The binder covers a patch on a HIT family protein from Ramlibacter, made up of a short, mostly nonpolar helical face and neighbouring loops rich in charged side chains. It is a 93-residue minibinder that starts out leaning on this surface mainly with its second helix.

Target sequence: MARVAGCVLCETDGGAVVASTPSLRVIRSEEDPRYPAFYRVVWTDHAPEFTDLSVAQRAHCLEVVALVEEALRRHLRPHKVNLASLGNAVPHLHWHVIARWPWDAHFPGPVWAVEQRQAPVDRLAEVTAALQAVEADIAAAMPRLAAHHRSA

Starting binder: DAFLRALREMFKRNGRKIKSASYRVRGDRIDVRIRDRNGTHSLRLRVKSKGKNRYSVEVASLRPGSNRAVALRIAQALYLFLKKGGKLKPRRR

Folding the sequences together gives this model.
Amino acid sequence: MARVAGCVLCETDGGAVVASTPSLRVIRSEEDPRYPAFYRVVWTDHAPEFTDLSVAQRAHCLEVVALVEEALRRHLRPHKVNLASLGNAVPHLHWHVIARWPWDAHFPGPVWAVEQRQAPVDRLAEVTAALQAVEADIAAAMPRLAAHHRSA
Amino acid sequence: DAFLRALREMFKRNGRKIKSASYRVRGDRIDVRIRDRNGTHSLRLRVKSKGKNRYSVEVASLRPGSNRAVALRIAQALYLFLKKGGKLKPRRR
């Protein structure tokens, strides 16, 4: 198992764990209350780039990314879902999966851009209240995705 | 105090400990002070009832040195507390 000392995603979960396979985990970020529906799909081994993964591993990763997006859409009906793999600050492979609305703090910019407004607290609280259903769907579907990947 | 208990419980679920907390109601404004491991956060919230158990809560101001994420968490806690029928204690001297 490839690990890098000092890498926060090697040394910690990086957030609240929702579900995992032997190769990856889905976490919820709790660092920014402006984005209660902010998930990451984190590859377990320290892989610097997406193409360090085999074709089968990439497919598995993206199937899980898609699962998280589908769960967000079903339960939250966001205006958009943002998908991004960046890694400049933490060069351990992870994909951000973020539910977005025109009322959120940064819309239409990315969540790292200049803040545009104070998101309404009632809307943020309602999103937060719905996360259990999102996460239950993700957790229920993960064993099937894990079994599919194992055969690859 | 029921609001302060709700606030501590919400922070605890997110792995965060509040060392001390207080608030003062001033009409539609609530001044809140909390201390955590990173320091003291002081903020003013504004609450407006929209009828039939509907509320808007916003962070009206935040004193220098206060963390914006902490302030938003407090605002969310207040919203949820009021939504569930909670009542803040009026100012007393």

At the outset, binder helix 2 runs from the target's loop residues E30, P33, R34 and E115 to its helical residues V121, D122, L124 and A125. All the structures and binding effects described here are computed, and none has been measured. Each step mutates the baseline, meaning the best design so far.

## Step 1: R16H

Here we examine R16H, in a binder loop where the arginine only grazes target E30. Predicted binding is essentially unaffected. The histidine finds no lasting partner, which suggests that the arginine contributes little in this design. We keep the starting sequence.

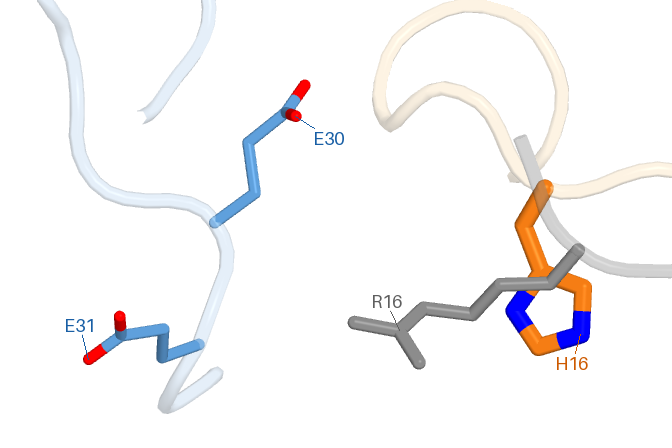
R16H beside target E30 and E31, with the old side chain in gray, the new one in orange and target residues in blue. In every panel, a dashed line is a polar contact in that particular model; only those that persist from model to model count as bonds in the text.

## Step 2: R68F+R73K

Both mutations fall in helix 2. Binder R68 forms a salt bridge with target E115 while sitting near the like charge of R34, and binder R73 lies against target P33 and hydrogen-bonds to the backbone of E30. The variant shows greatly reduced predicted binding. It has no reliable placement on the target, so there are no new contacts to read. Disturbing both polar links at once may be the cause, but we cannot apportion the blame, and the pair is dropped.

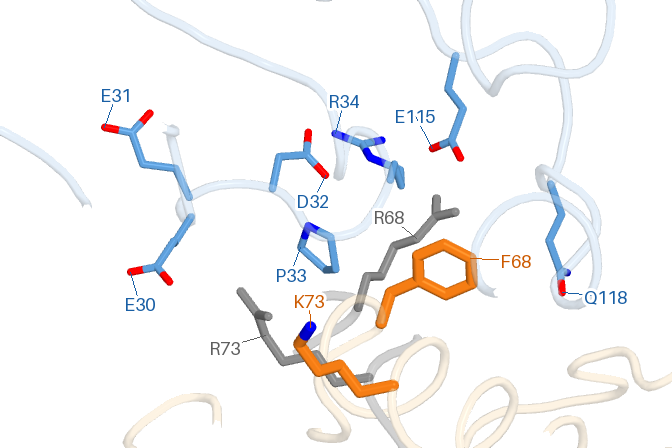
R68F+R73K, with target residues including E30, P33, R34 and E115.

## Step 3: Q76M

Consider Q76M, midway along helix 2, where the glutamine rests on target V121. Relative to the baseline, predicted affinity is raised substantially. The methionine reaches target L124 and A125 as well as V121. Elsewhere, binder K83 gains a salt bridge to target E126, and binder V59 loses a backbone hydrogen bond to target Q118. A flexible, nonpolar chain probably suits this greasy surface better than an amide, which is costly to strip of water. Q76M joins the baseline.

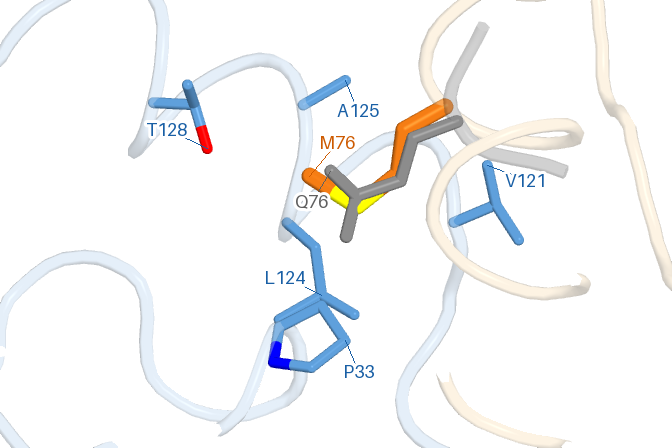
Q76M, with target P33, V121, L124, A125 and T128.

## Step 4: M76F+L80F

Binder M76 lies across target V121, L124 and A125, and L80, a turn further along, also touches A125. With phenylalanine at both positions, the variant is predicted to be a far worse binder than the baseline. The rings meet the same target residues as before, but binder A75 leaves target V121 and binder Y79 loses a hydrogen bond to target E126. The added bulk may shift the helix, though neither ring can be singled out. The baseline stands.

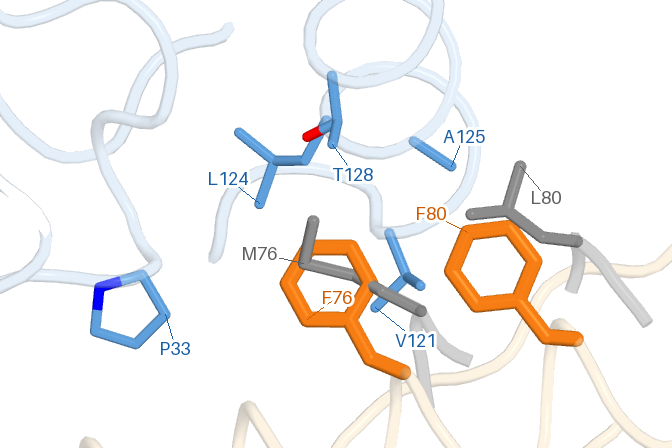
M76F+L80F, with target residues including V121, L124 and A125.

## Step 5: L72E+L80M

Binder L72 sits among target P33, R34 and L124, while L80 rests on target A125. In the model, L72E+L80M has a roughly neutral influence on binding. The glutamate keeps P33 and R34 but gives up L124 and comes near the like charge of target E115; the methionine only brushes A125. Binder V57 and Y79 pick up target V121, which may offset these losses, but the contacts do not fully explain the tolerance. Neither mutation is kept.

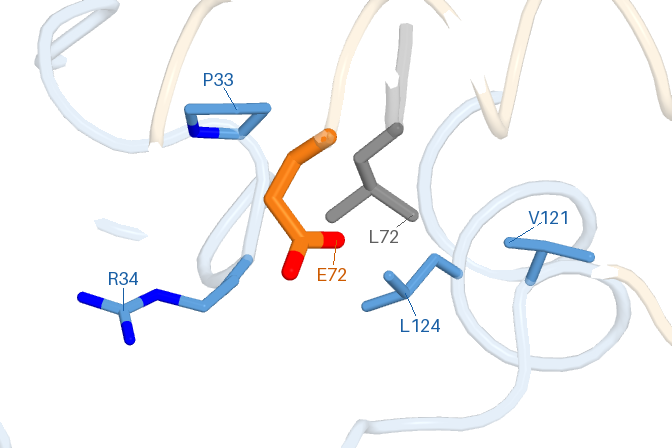
L72E, with target P33, R34, V121 and L124.

## Step 6: A69S

A69S adds a hydroxyl to a small helix 2 residue that leans on target P33. Predicted affinity holds steady. The serine leans on the same proline and gains no hydrogen bond to the target, so either small side chain seems to fit. The baseline keeps alanine.

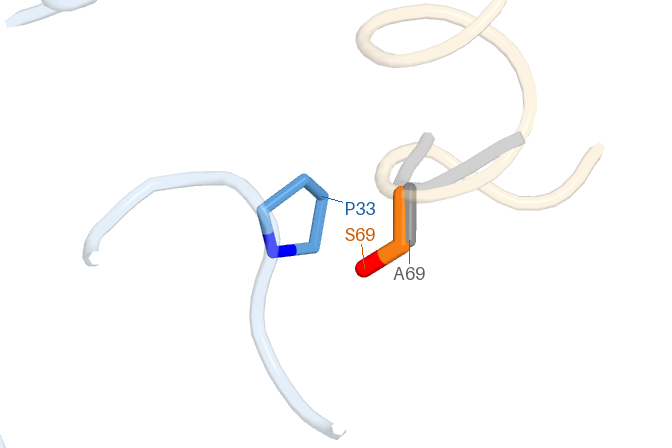
A69S beside target P33.

## Step 7: R63K

Next is R63K, at a binder loop position with no persistent target contact. Computed binding is about the same. The lysine is equally uninvolved, as one would expect when the charge is conserved away from the interface, and the mutation is not retained.

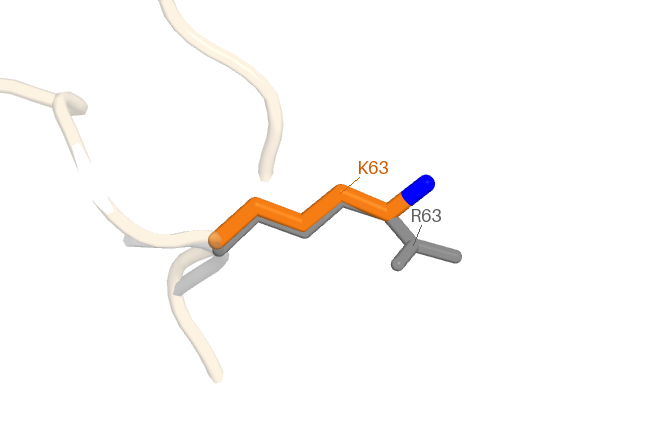
R63K, with no target residue near enough to be drawn.

## Step 8: R16D+L72S

The binder's loop residue R16 skims target E30 and E31, and its L72 nestles against target P33, R34 and L124. This variant shows much weaker predicted binding. The aspartate makes no stable contact, and the serine retains only R34. Serine may be too short to cover P33, which both leucine and glutamate reach, and aspartate may be repelled by the target's acidic loop. Either could account for the result, and both mutations are set aside.

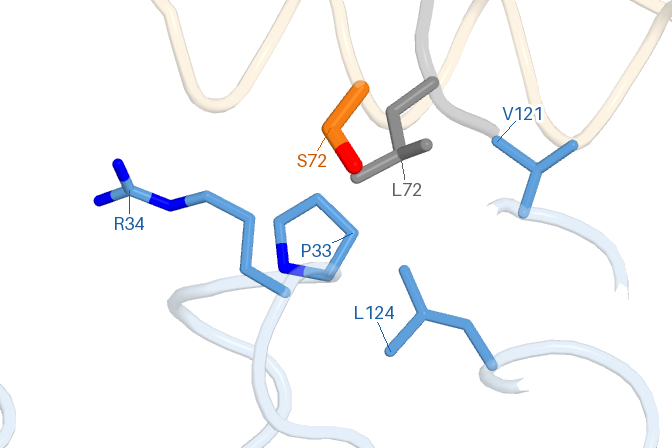
L72S, with target P33, R34, V121 and L124.

## Step 9: Y79H

Consider Y79H in helix 2, where the tyrosine lies over target D122, A125 and E126 and hydrogen-bonds to E126. Predicted affinity is lowered relative to the baseline. The histidine touches V121 and D122 but no longer A125 or E126, and binder M76 also loses A125. Tyrosine's larger ring and distal hydroxyl appear to span this stretch of target helix in a way histidine cannot, so Y79 stays.

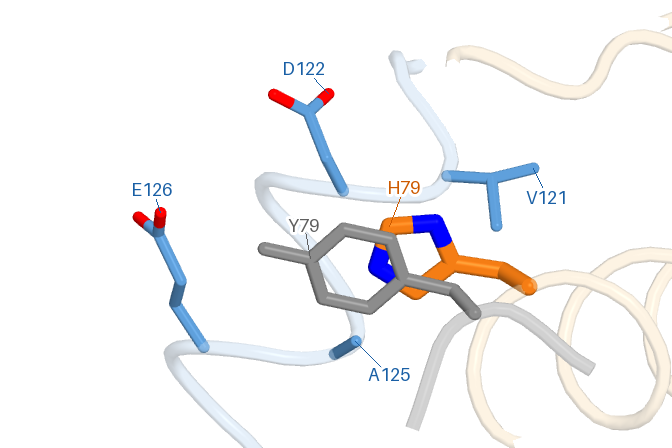
Y79H, with target V121, D122, A125 and E126.

## Step 10: R68Y

R68Y replaces the binder arginine that pairs with target E115 and lies close to target R34. The variant is predicted to bind worse than the baseline. The tyrosine merely brushes target Q118. In this background, losing the salt bridge seems to cost more than is gained by removing a positive charge from beside R34. The arginine remains.

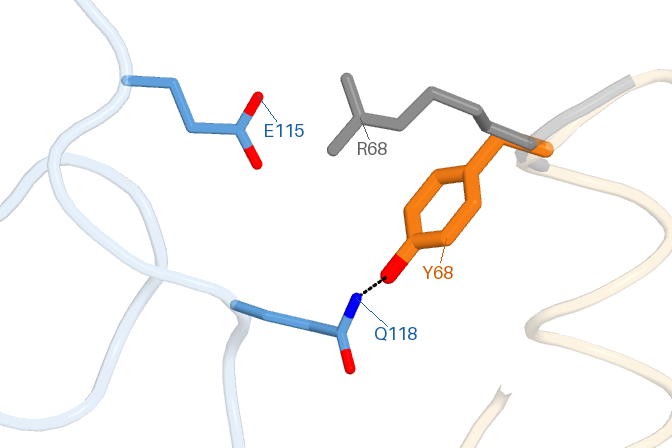
R68Y, with target E115 and Q118.

## Step 11: A75F

Binder A75, in helix 2, sets its methyl group against target V121. A75F strongly disfavors binding in the prediction. No trustworthy arrangement of the complex emerges, so the explanation is tentative: the two helices probably approach too closely here to admit a phenyl ring. Alanine is kept.

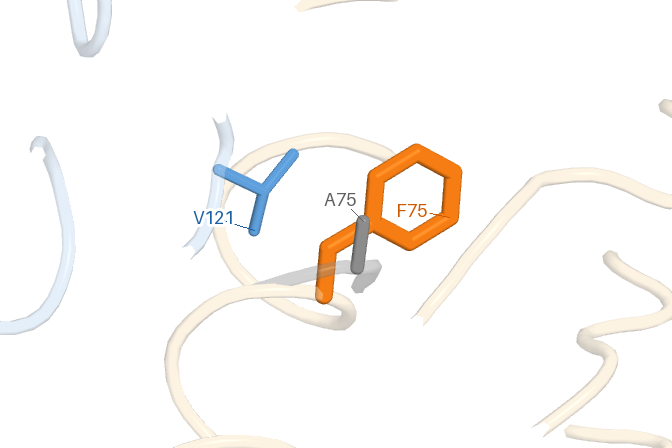
A75F beside target V121.

## Step 12: R13F

R13F modifies helix 1 of the binder, where the arginine makes only glancing contact with target E30. Predicted affinity rises sharply. The phenylalanine settles against R28 on a target strand and against T128 and L131 on the target helix, and a backbone hydrogen bond links it to R28. Binder M76 lets go of target V121. The ring probably pays off by burying nonpolar surface that the arginine left unused, giving helix 1 a foothold of its own. R13F is carried forward with Q76M.

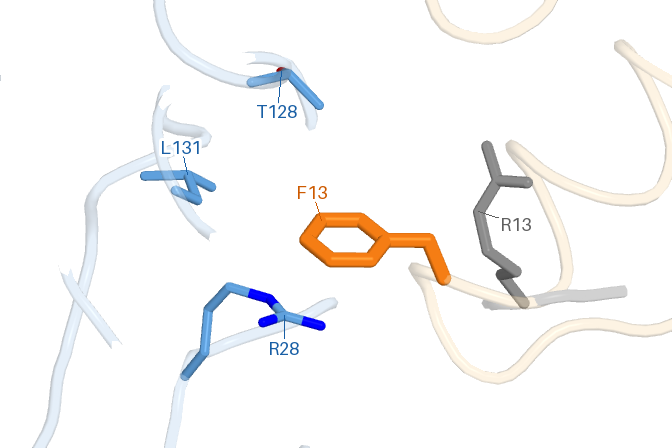
R13F, with target R28, T128 and L131.

## Step 13: R68I

Here we examine R68I, with binder R68 still bridging to target E115 near R34. Predicted binding is diminished. The isoleucine holds no steady contact with the target, and a new contact between binder L80 and target A129 does not make up for it. A short, branched hydrocarbon apparently offers these charged loops nothing in place of the salt bridge. The baseline is unchanged.

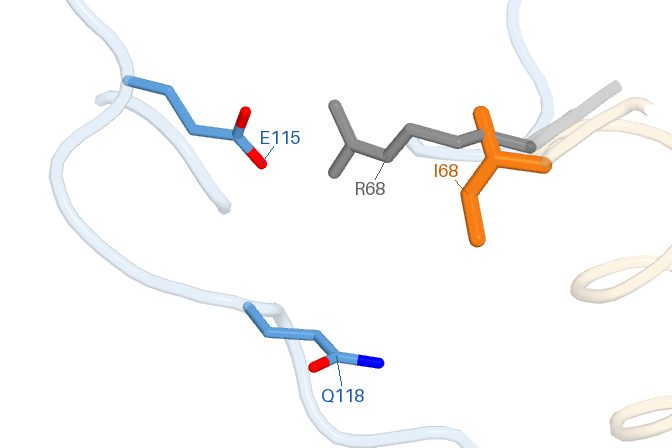
R68I, with target E115 and Q118.

## Step 14: R68Y

R68Y again removes the arginine between target E115 and R34, now in a binder carrying F13. The variant shows essentially unchanged predicted binding. As before, the tyrosine just grazes target Q118, while binder L80 reaches target A129. The helix 1 foothold may make the salt bridge less critical, but isoleucine does lose ground in this same background, and the contacts do not settle why. R68 is retained.

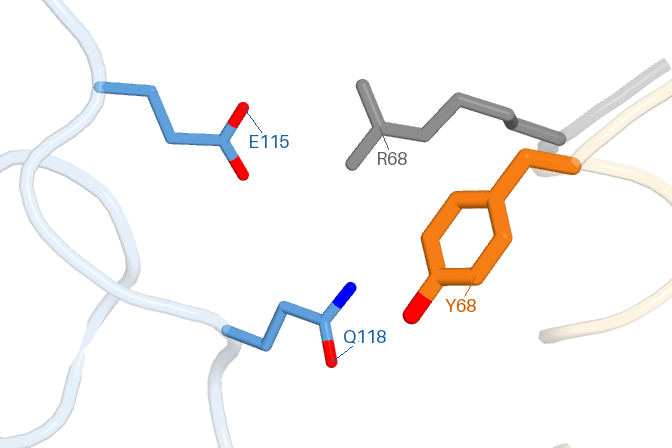
R68Y, shown with target E115 and Q118.

## Step 15: A69S+R73W

Consider A69S+R73W. Both binder residues rest on target P33, and R73 also hydrogen-bonds to the backbone of target E30. Predicted affinity is raised over the baseline. Serine and tryptophan both contact P33, position 73 gives up its hydrogen bond, and binder L80 adds target A129. Aromatic rings often pack well against proline, and A69S alone was neutral earlier, so tryptophan is the likelier contributor, although it is never tested by itself. Both mutations enter the baseline.

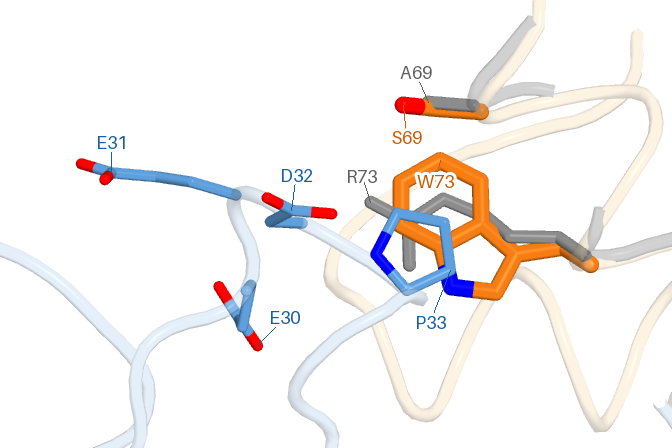
A69S+R73W, with target E30, E31, D32 and P33.

## Step 16: M76L

Binder M76 now lies against target L124, A125 and T128. The M76L variant is predicted to be a much worse binder than the baseline. The leucine touches V121, L124 and A125 but misses T128. Binder F13 also loses T128, and binder Y79 and L80 lose their packing against target E126 and A129, respectively. Being nonpolar is evidently not enough: the fit probably depends on methionine's long, unbranched chain. M76 stays.

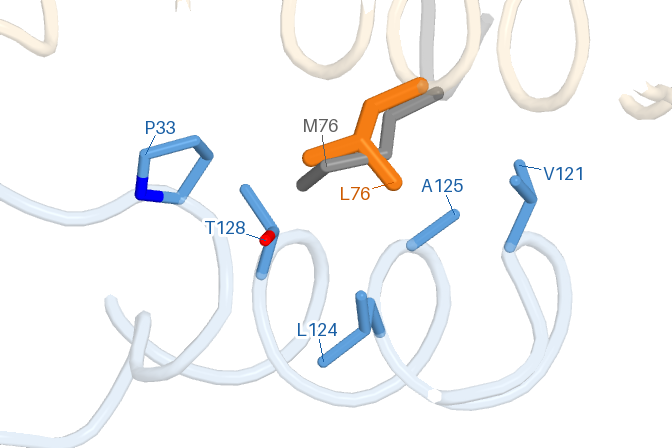
M76L, with target residues including V121, L124, A125 and T128.

## The final design and what the target favors

The best design is that of step 15, which carries R13F+A69S+R73W+Q76M. It is predicted to bind far better than the starting binder, and its interface is modelled with confidence.

Final binder: DAFLRALREMFKFNGRKIKSASYRVRGDRIDVRIRDRNGTHSLRLRVKSKGKNRYSVEVASLRPGSNRSVALWIAMALYLFLKKGGKLKPRRR

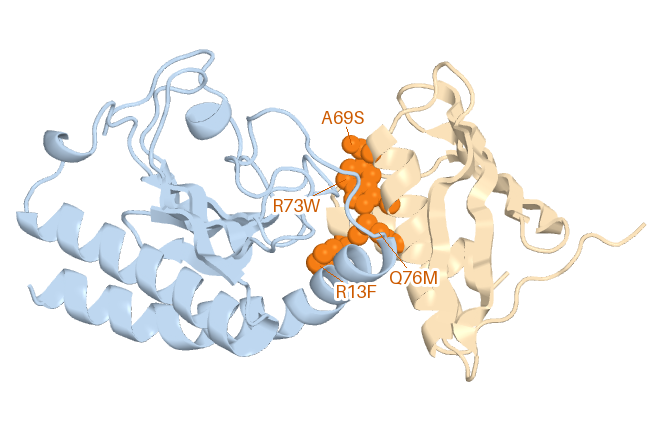
The final complex, with the target in pale blue, the binder in pale orange and the side chains that differ from the start as orange spheres.

The predictions favor a binder that covers the target helix with well-fitted nonpolar side chains. The clearest gains come from a flexible methionine at binder position 76, over target L124, A125 and T128, and a phenylalanine at 13, against target R28, T128 and L131. Around them, binder A75 stays small opposite target V121, binder Y79 and K83 supply polar links to target E126, and binder L80 covers target A125 and A129.

On the loop side, the predictions favor surrounding target P33 with a small residue at binder position 69, leucine at 72 and probably tryptophan at 73. Arginine at 68, paired with target E115, is not bettered by any replacement tried, while binder G15 and R16 hydrogen-bond to target E30 in the final model.

The changes to avoid, on these predictions, are a large ring at binder position 75, leucine at 76, histidine at 79 and isoleucine at 68. The pairs R68F+R73K, M76F+L80F and R16D+L72S are also disfavored, though the fault in each cannot be pinned on one mutation.